Sequence variants of a minibinder against an Acinetobacter AlpA family transcriptional regulator

Target, the AlpA family regulator: MKKLKEKTSINGNNFFIPKFRLTINEVCTMLAVGRDKLNRLEKEDPSFPKSIKDGKSRQSAVYYDYQEIFVWYENWKECSRAVQMS

Starting binder, 88 residues: SLEFAREERRFRHYRRAFRRALRRAERRGDREAAQDYRRAIRSVEQALEAMAAGTPTPREVRYIAFYLAVVTLNYLGLPRLLALRRAQ

Co-folded model of the target and the binder:
């Protein structure tokens, strides 16, 4: 699959970002959650990005879209700050 | 404005770390890591130039910072990522 290096709605300066997918472990680390918490987010939070399986076998890689995780995390931080401030 | 001063310092730390890591990858012949470091360095340099010119939004800067953290995790590990997140 060819990568497209093009602007996105949140990247108005057309910064070069070659990585478009995150592994489960990368998401866990970046969000500071464990595997169980990530599984619960996927099941219980309708806004949480859905994982994508790169094949049909049990050993097939599971990944998340980079932009989707970034957008979700930014929104989560803002909502969490607003609740604590009120 | 002081809004970008902290992020510029942090991005300079990423740039230094990735430049050192690139040299190590090249010495050991790790072409895949070297290419990923070159791409990350290009992103850092573009972001530093943009922040100096005052053109990005803070969200755009955080978008790049998230990518740099992923590269750090992939190749340098969690302790290094945490150290770079604390850098001034």

The site on the target comprised an extended loop bearing F15, F16 and I17 and a helical surface bearing E26, M30, Y66 and F70. Binder helix 2 lay against the loop, while helix 3 spanned both regions. All structures and binding changes were computed predictions, not laboratory measurements. Each round mutated the parent sequence, meaning the best design up to that point. Residues belong to the binder unless assigned to the target.

Round 1 tested E60Y+F66W. E60 hydrogen-bonded to target N13, and F66 lay against target M30, Y66 and F70. In this variant, predicted recognition of the target was far poorer than in the parent sequence. No reliable binding arrangement emerged, so neither larger side chain could be singled out.

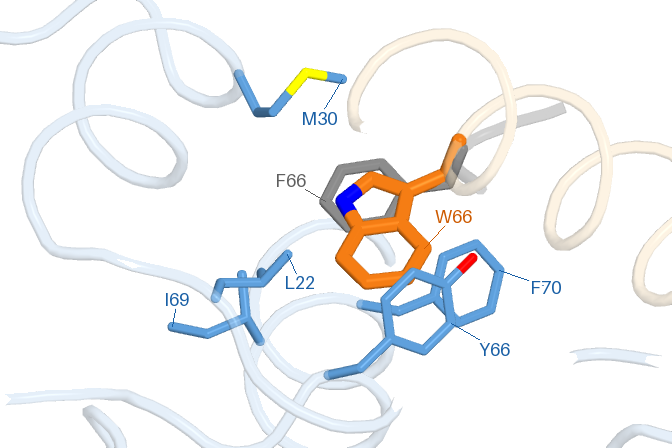
F66W overlaid on the parent's pose, with the old side chain gray, the new one orange and target L22, M30, Y66, I69 and F70 blue. The close-ups each come from a single predicted structure, whose polar contacts are dashed; some don't hold up in repeat predictions, and the text doesn't count them.

Round 2 tested R39D+L81M. R39 contacted target F16, while L81 grazed target M30. With these mutations, the binder was expected to bind far more tightly, and both were carried forward. D39 reached target F16 and P18, M81 remained peripheral, and D36 gained a salt bridge to target K3. Reversing the charge may have helped that lysine approach, although neither mutation was tested alone.

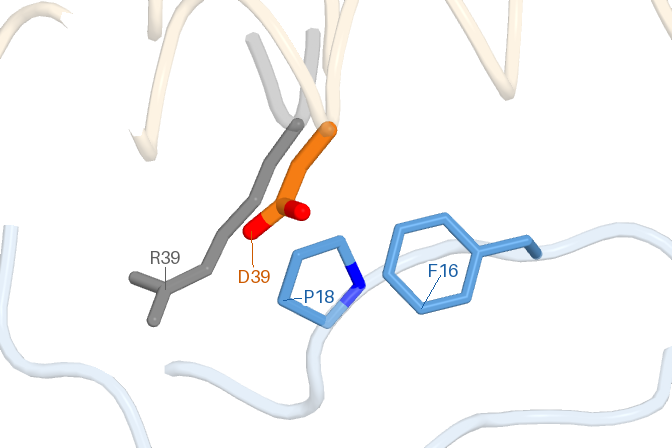
R39D beside target F16 and P18.

Round 3 introduced S43T+Y63W+R85V. S43 hydrogen-bonded to the backbone of target F16, Y63 contacted target I10, I17, Y66, Q67 and F70, and R85 skimmed target M30 and Y73. The predicted effect was strongly unfavorable for binding. T43 and W63 preserved the earlier contacts, but V85 had no stable partner, D39 lost target P18 and F66 lost target Y73. Added bulk may have shifted the fit.

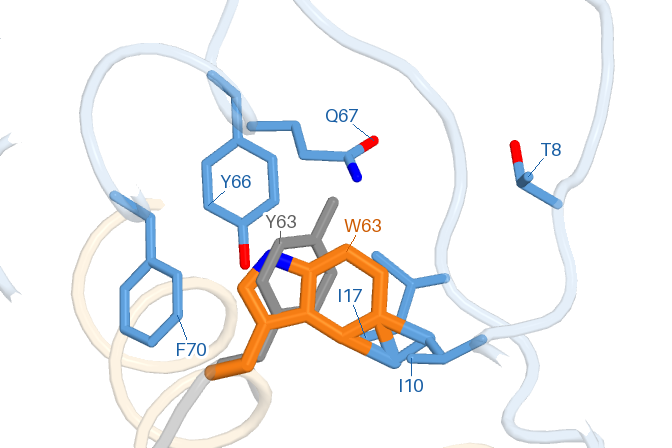
Y63W among target I10, I17, Y66, Q67 and F70.

Round 4 examined D39I+F66L. D39 rested on target F16 and P18, and F66 on target M30, Y66, F70 and Y73. Put simply, the pair made the modelled binder stick much less tightly. Its placement was uncertain. Together with round 1, this suggested a preference for phenylalanine at position 66, though both rounds included another mutation.

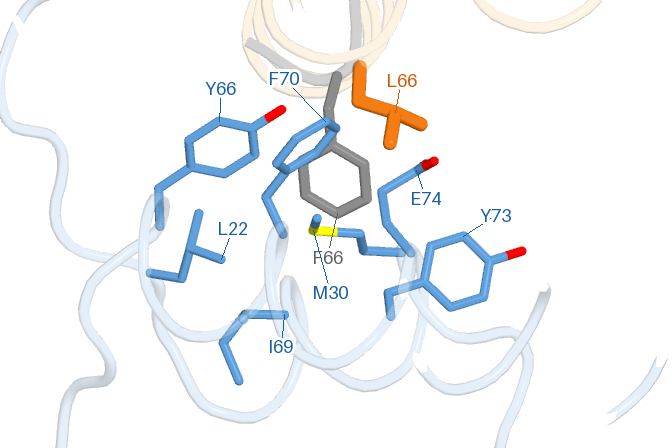
F66L near target M30, Y66, F70 and Y73.

Round 5 combined Q46A+P56I+R59A. Q46 hydrogen-bonded to the backbone of target F16 and, like P56, touched target F15; R59 touched target F70. According to the prediction, the binder became much worse at holding the target. It could not be positioned reliably, perhaps because several supports changed together.

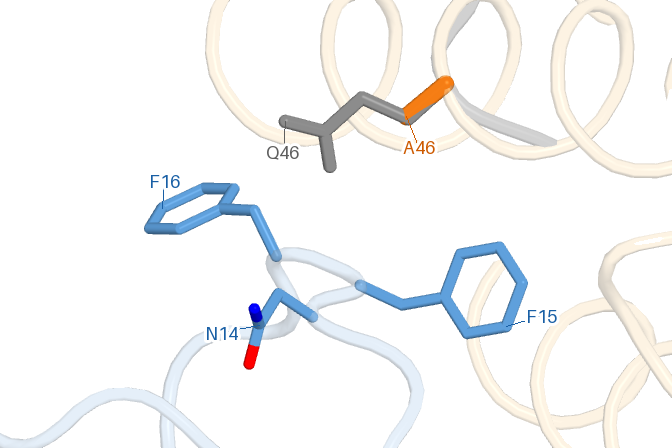
Q46A overlaid on the parent's pose, with target N14, F15 and F16.

Round 6 tested R59I+N74L. R59 leaned on target F70, and N74 hydrogen-bonded to target E26. Computed recognition was far poorer than in the parent sequence. The complex was too uncertain to interpret, although leucine's side chain could not have supplied that hydrogen bond.

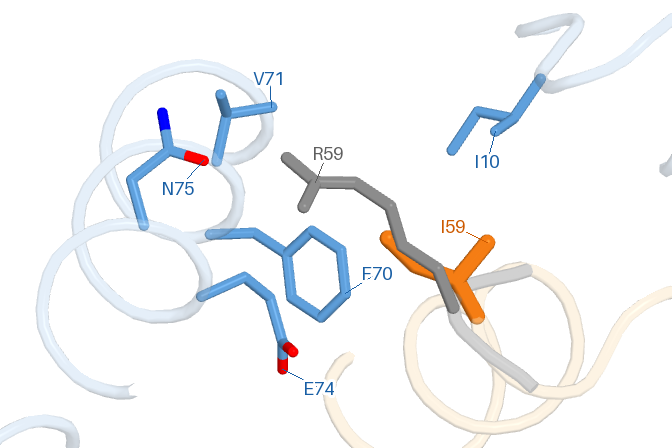
R59I near target I10, F70 and E74.

Round 7 introduced A47V+I64V+N74R. A47 grazed target F15, I64 contacted target F15 and I17, and N74 hydrogen-bonded to target E26. The binder was expected to bind more tightly, and all three mutations entered the parent sequence. V47 and V64 both met target F15. R74 formed a salt bridge with target E26, hydrogen-bonded to the backbone of target R21 and, along with V71, contacted target F20. E60 engaged target N13 more fully, while D36 lost target K3. Charge pairing and closer loop packing plausibly contributed, but their effects were not separated.

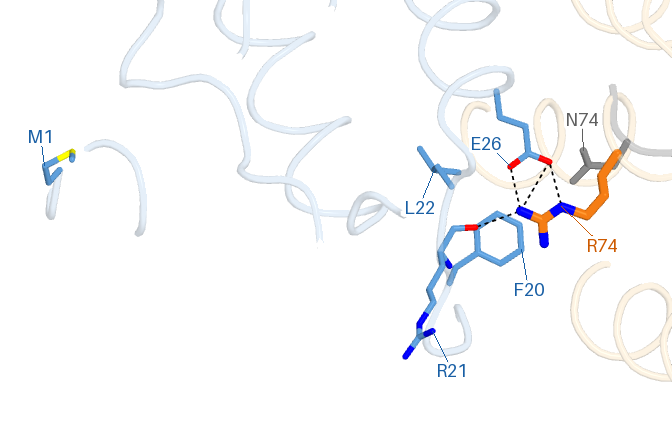
N74R with target F20, R21, L22 and E26.

Round 8 examined R42L+Y67I. R42 touched target F16, and Y67 spanned target I17, P18, F20 and Y66. The computed effect on binding was strongly unfavorable. L42 retained its contact, but I67 no longer reached target I17, and P56 and E60 lost interactions with the loop. The tyrosine ring may have helped seat that loop against the binder.

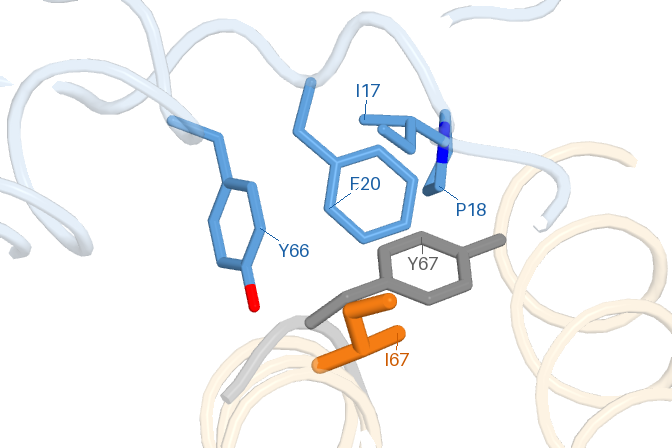
Y67I with target I17, P18, F20 and Y66.

Round 9 tested P56V+Y63F. P56 contacted target F15, while Y63 lay among target I10, N11, I17, Y66, Q67 and F70. In short, the binder was predicted to stick less tightly. V56 kept its partner. F63 gained target T8 but lost target N11 and the backbone hydrogen bond to target Y66, suggesting that the tyrosine hydroxyl suited this partly polar region.

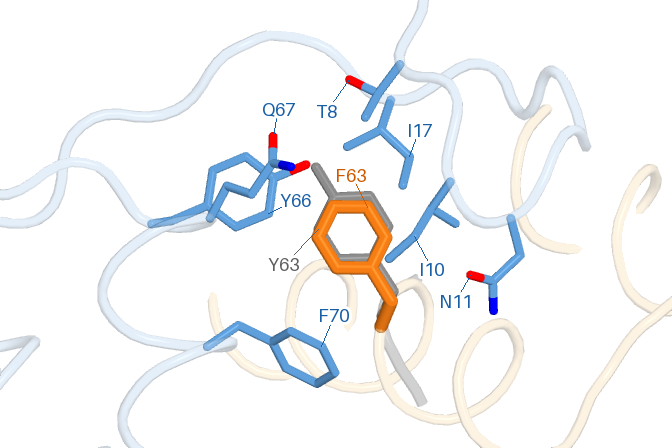
Y63F among target T8, I10, N11, I17, Y66 and F70.

Round 10 combined V47G+Y63F+Y75E. V47 touched target F15, Y63 bridged the target's loop and helix, and Y75 had no consistent partner. The prediction made this binder worse at holding the target. G47 only brushed target F15, F63 lost target I10 and N11, and E75 stayed unengaged. Reduced packing and glycine's low helix propensity were both possible causes.

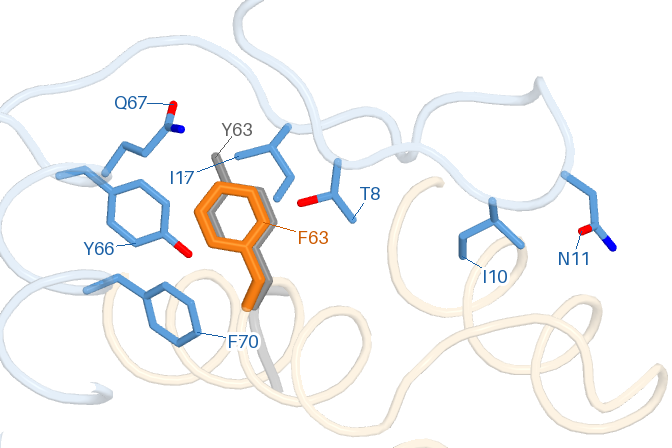
Y63F with target I10, N11, I17, Y66, Q67 and F70.

Round 11 introduced E60R+R62K. E60 touched target N11 and F15 and hydrogen-bonded to target G12 and N13. R62 rested on target F70 and formed a salt bridge with target E74, close to the positive target K77. Predicted recognition was poorer than in the parent sequence. R60 hydrogen-bonded to target N13 and N14 but left target N11 and G12, and K62 kept only target F70. Preserving the charge at position 62 was apparently insufficient to preserve the salt bridge.

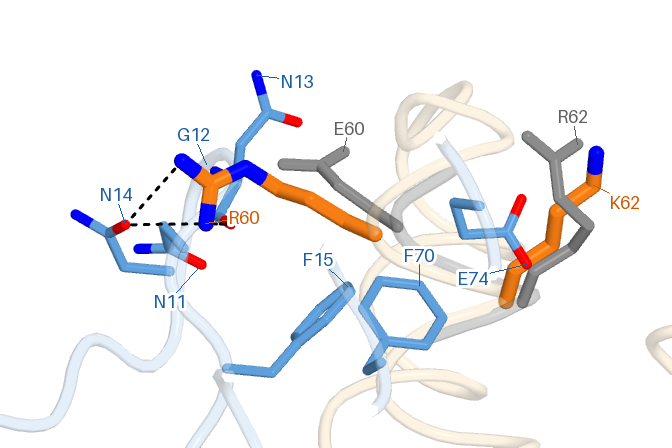
E60R+R62K with target N11, G12, N13, N14, F70 and E74.

Round 12 examined R62M+L78Q. R62 engaged target F70 and E74, whereas L78 skimmed target T29. With this pair, the binder was expected to bind far less tightly. M62 retained only target F70, Q78 made no lasting contact, and P56, F66 and A69 lost packing. Losing the salt bridge may have outweighed any relief of repulsion from target K77.

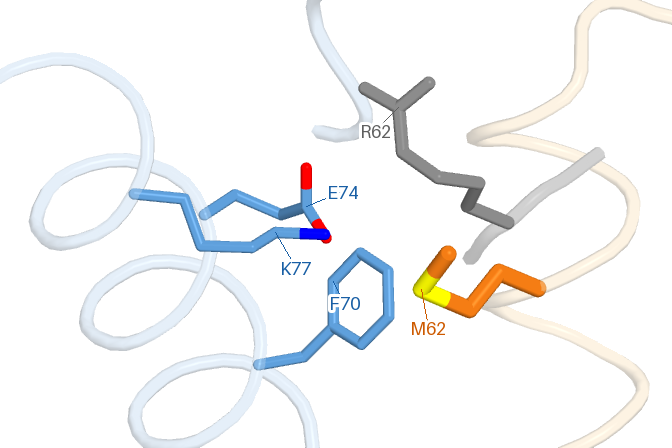
R62M beside target F70, E74 and K77.

Round 13 tested D39L+R59V+Y63M. D39 contacted target F16 and P18, R59 touched target I10, and Y63 sat between the target's loop and helix. The predicted effect was unfavorable for binding. L39 kept its contacts and V59 added target F70 and E74, but M63 reached only target T8, I17 and F70. Sparser packing there, with hydrogen bonds lost at E60 and Y67, may have outweighed the gains.

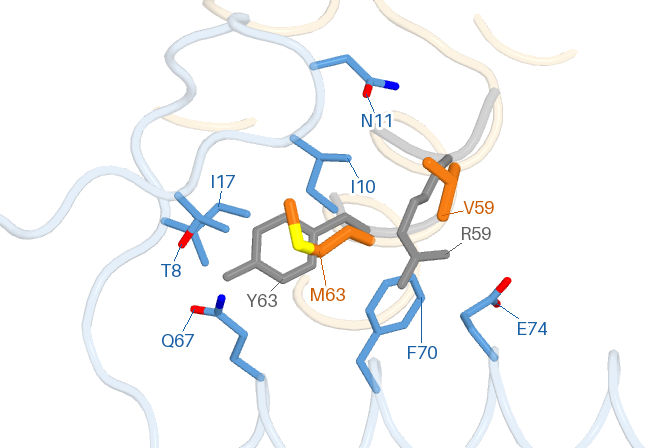
R59V+Y63M with target T8, I10, I17, F70 and E74.

Round 14 introduced T55Q+Y63D. T55 grazed target N13, and Y63 made its broad contact with target residues including N11, I17, Y66 and F70. Put simply, the modelled binder stuck about as tightly as before, and the parent sequence was retained. Q55 had no regular partner. D63 still touched target I17 and F70 and hydrogen-bonded to target N11 and Y66. These polar bonds may have compensated for the missing ring and for E60's lost bonds to target N13.

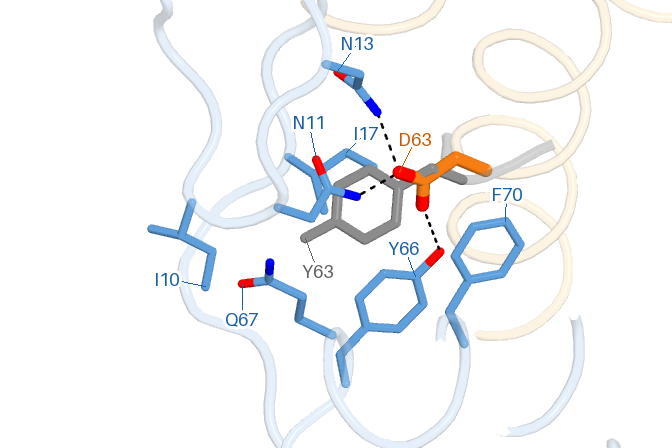
Y63D among target N11, I17, Y66 and F70.

Round 15 combined V47F+Y67I. V47 lay on target F15, and Y67 on target I17, P18, F20 and Y66. According to the prediction, the binder became worse at holding the target. Both new side chains kept those partners, but position 67 lost its backbone hydrogen bond to target Y66, and V64 lost target F15. The two Y67I variants lost different contacts at that position, leaving the mechanism unclear.

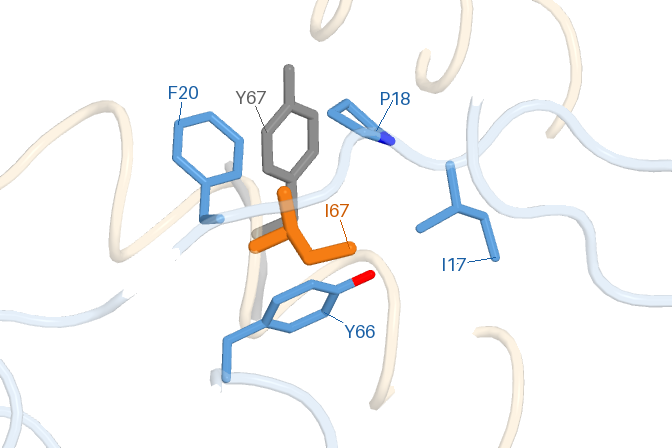
Y67I beside target I17, P18, F20 and Y66.

Round 16 tested E60D+L73E. E60 hydrogen-bonded to target G12 and N13, while L73 rested on target E26 and T29. In this variant, computed recognition was poorer than in the parent sequence. D60 kept a bond to target N13 but none to the loop backbone, E73 only grazed target T29, and A69 and V70 lost target M30. Aspartate's shorter reach and repulsion between E73 and target E26 were plausible causes.

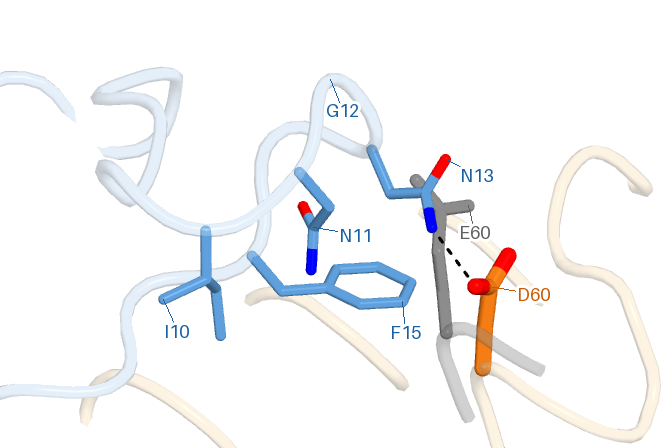
E60D with target N11, G12, N13 and F15.

The best design overall came from round 7 and carried R39D+A47V+I64V+N74R+L81M. It had a confidently modelled interface and was predicted to bind far better than the starting binder.

Final binder: SLEFAREERRFRHYRRAFRRALRRAERRGDREAAQDYRDAIRSVEQVLEAMAAGTPTPREVRYVAFYLAVVTLRYLGLPRMLALRRAQ

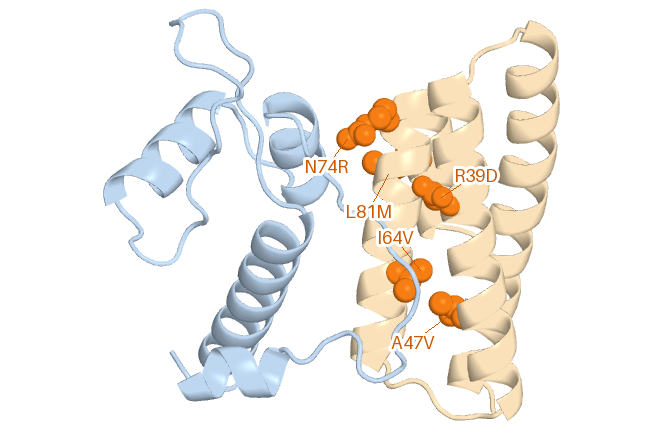
The final complex, with the target pale blue, the binder pale orange and side chains differing from the start as orange spheres.

The predictions favored a binder that covered both the target's loop and its helical surface, although the grouped mutations left individual preferences tentative. At the center, they favored aromatic F66 against target M30, Y66, I69 and F70, and aromatic Y67 against target I17, P18 and F20. Compact nonpolar residues at positions 47, 50, 56 and 64 surrounded target F15, while V70, V71 and L73 extended the packing toward target F20 and T29. Position 63 accommodated tyrosine or a hydrogen-bonding aspartate, whereas variants with phenylalanine, methionine or tryptophan ranked lower.

Around this center, the predictions favored D39 beside target F16 and P18, hydrogen bonds to the loop backbone from S43, Q46 and E60, and arginines at positions 62 and 74 paired with target E74 and E26, respectively. They disfavored variants that resized F66, removed the ring of Y67, put glycine or phenylalanine at position 47, replaced E60 or R62, or placed an acid at position 73 beside target E26.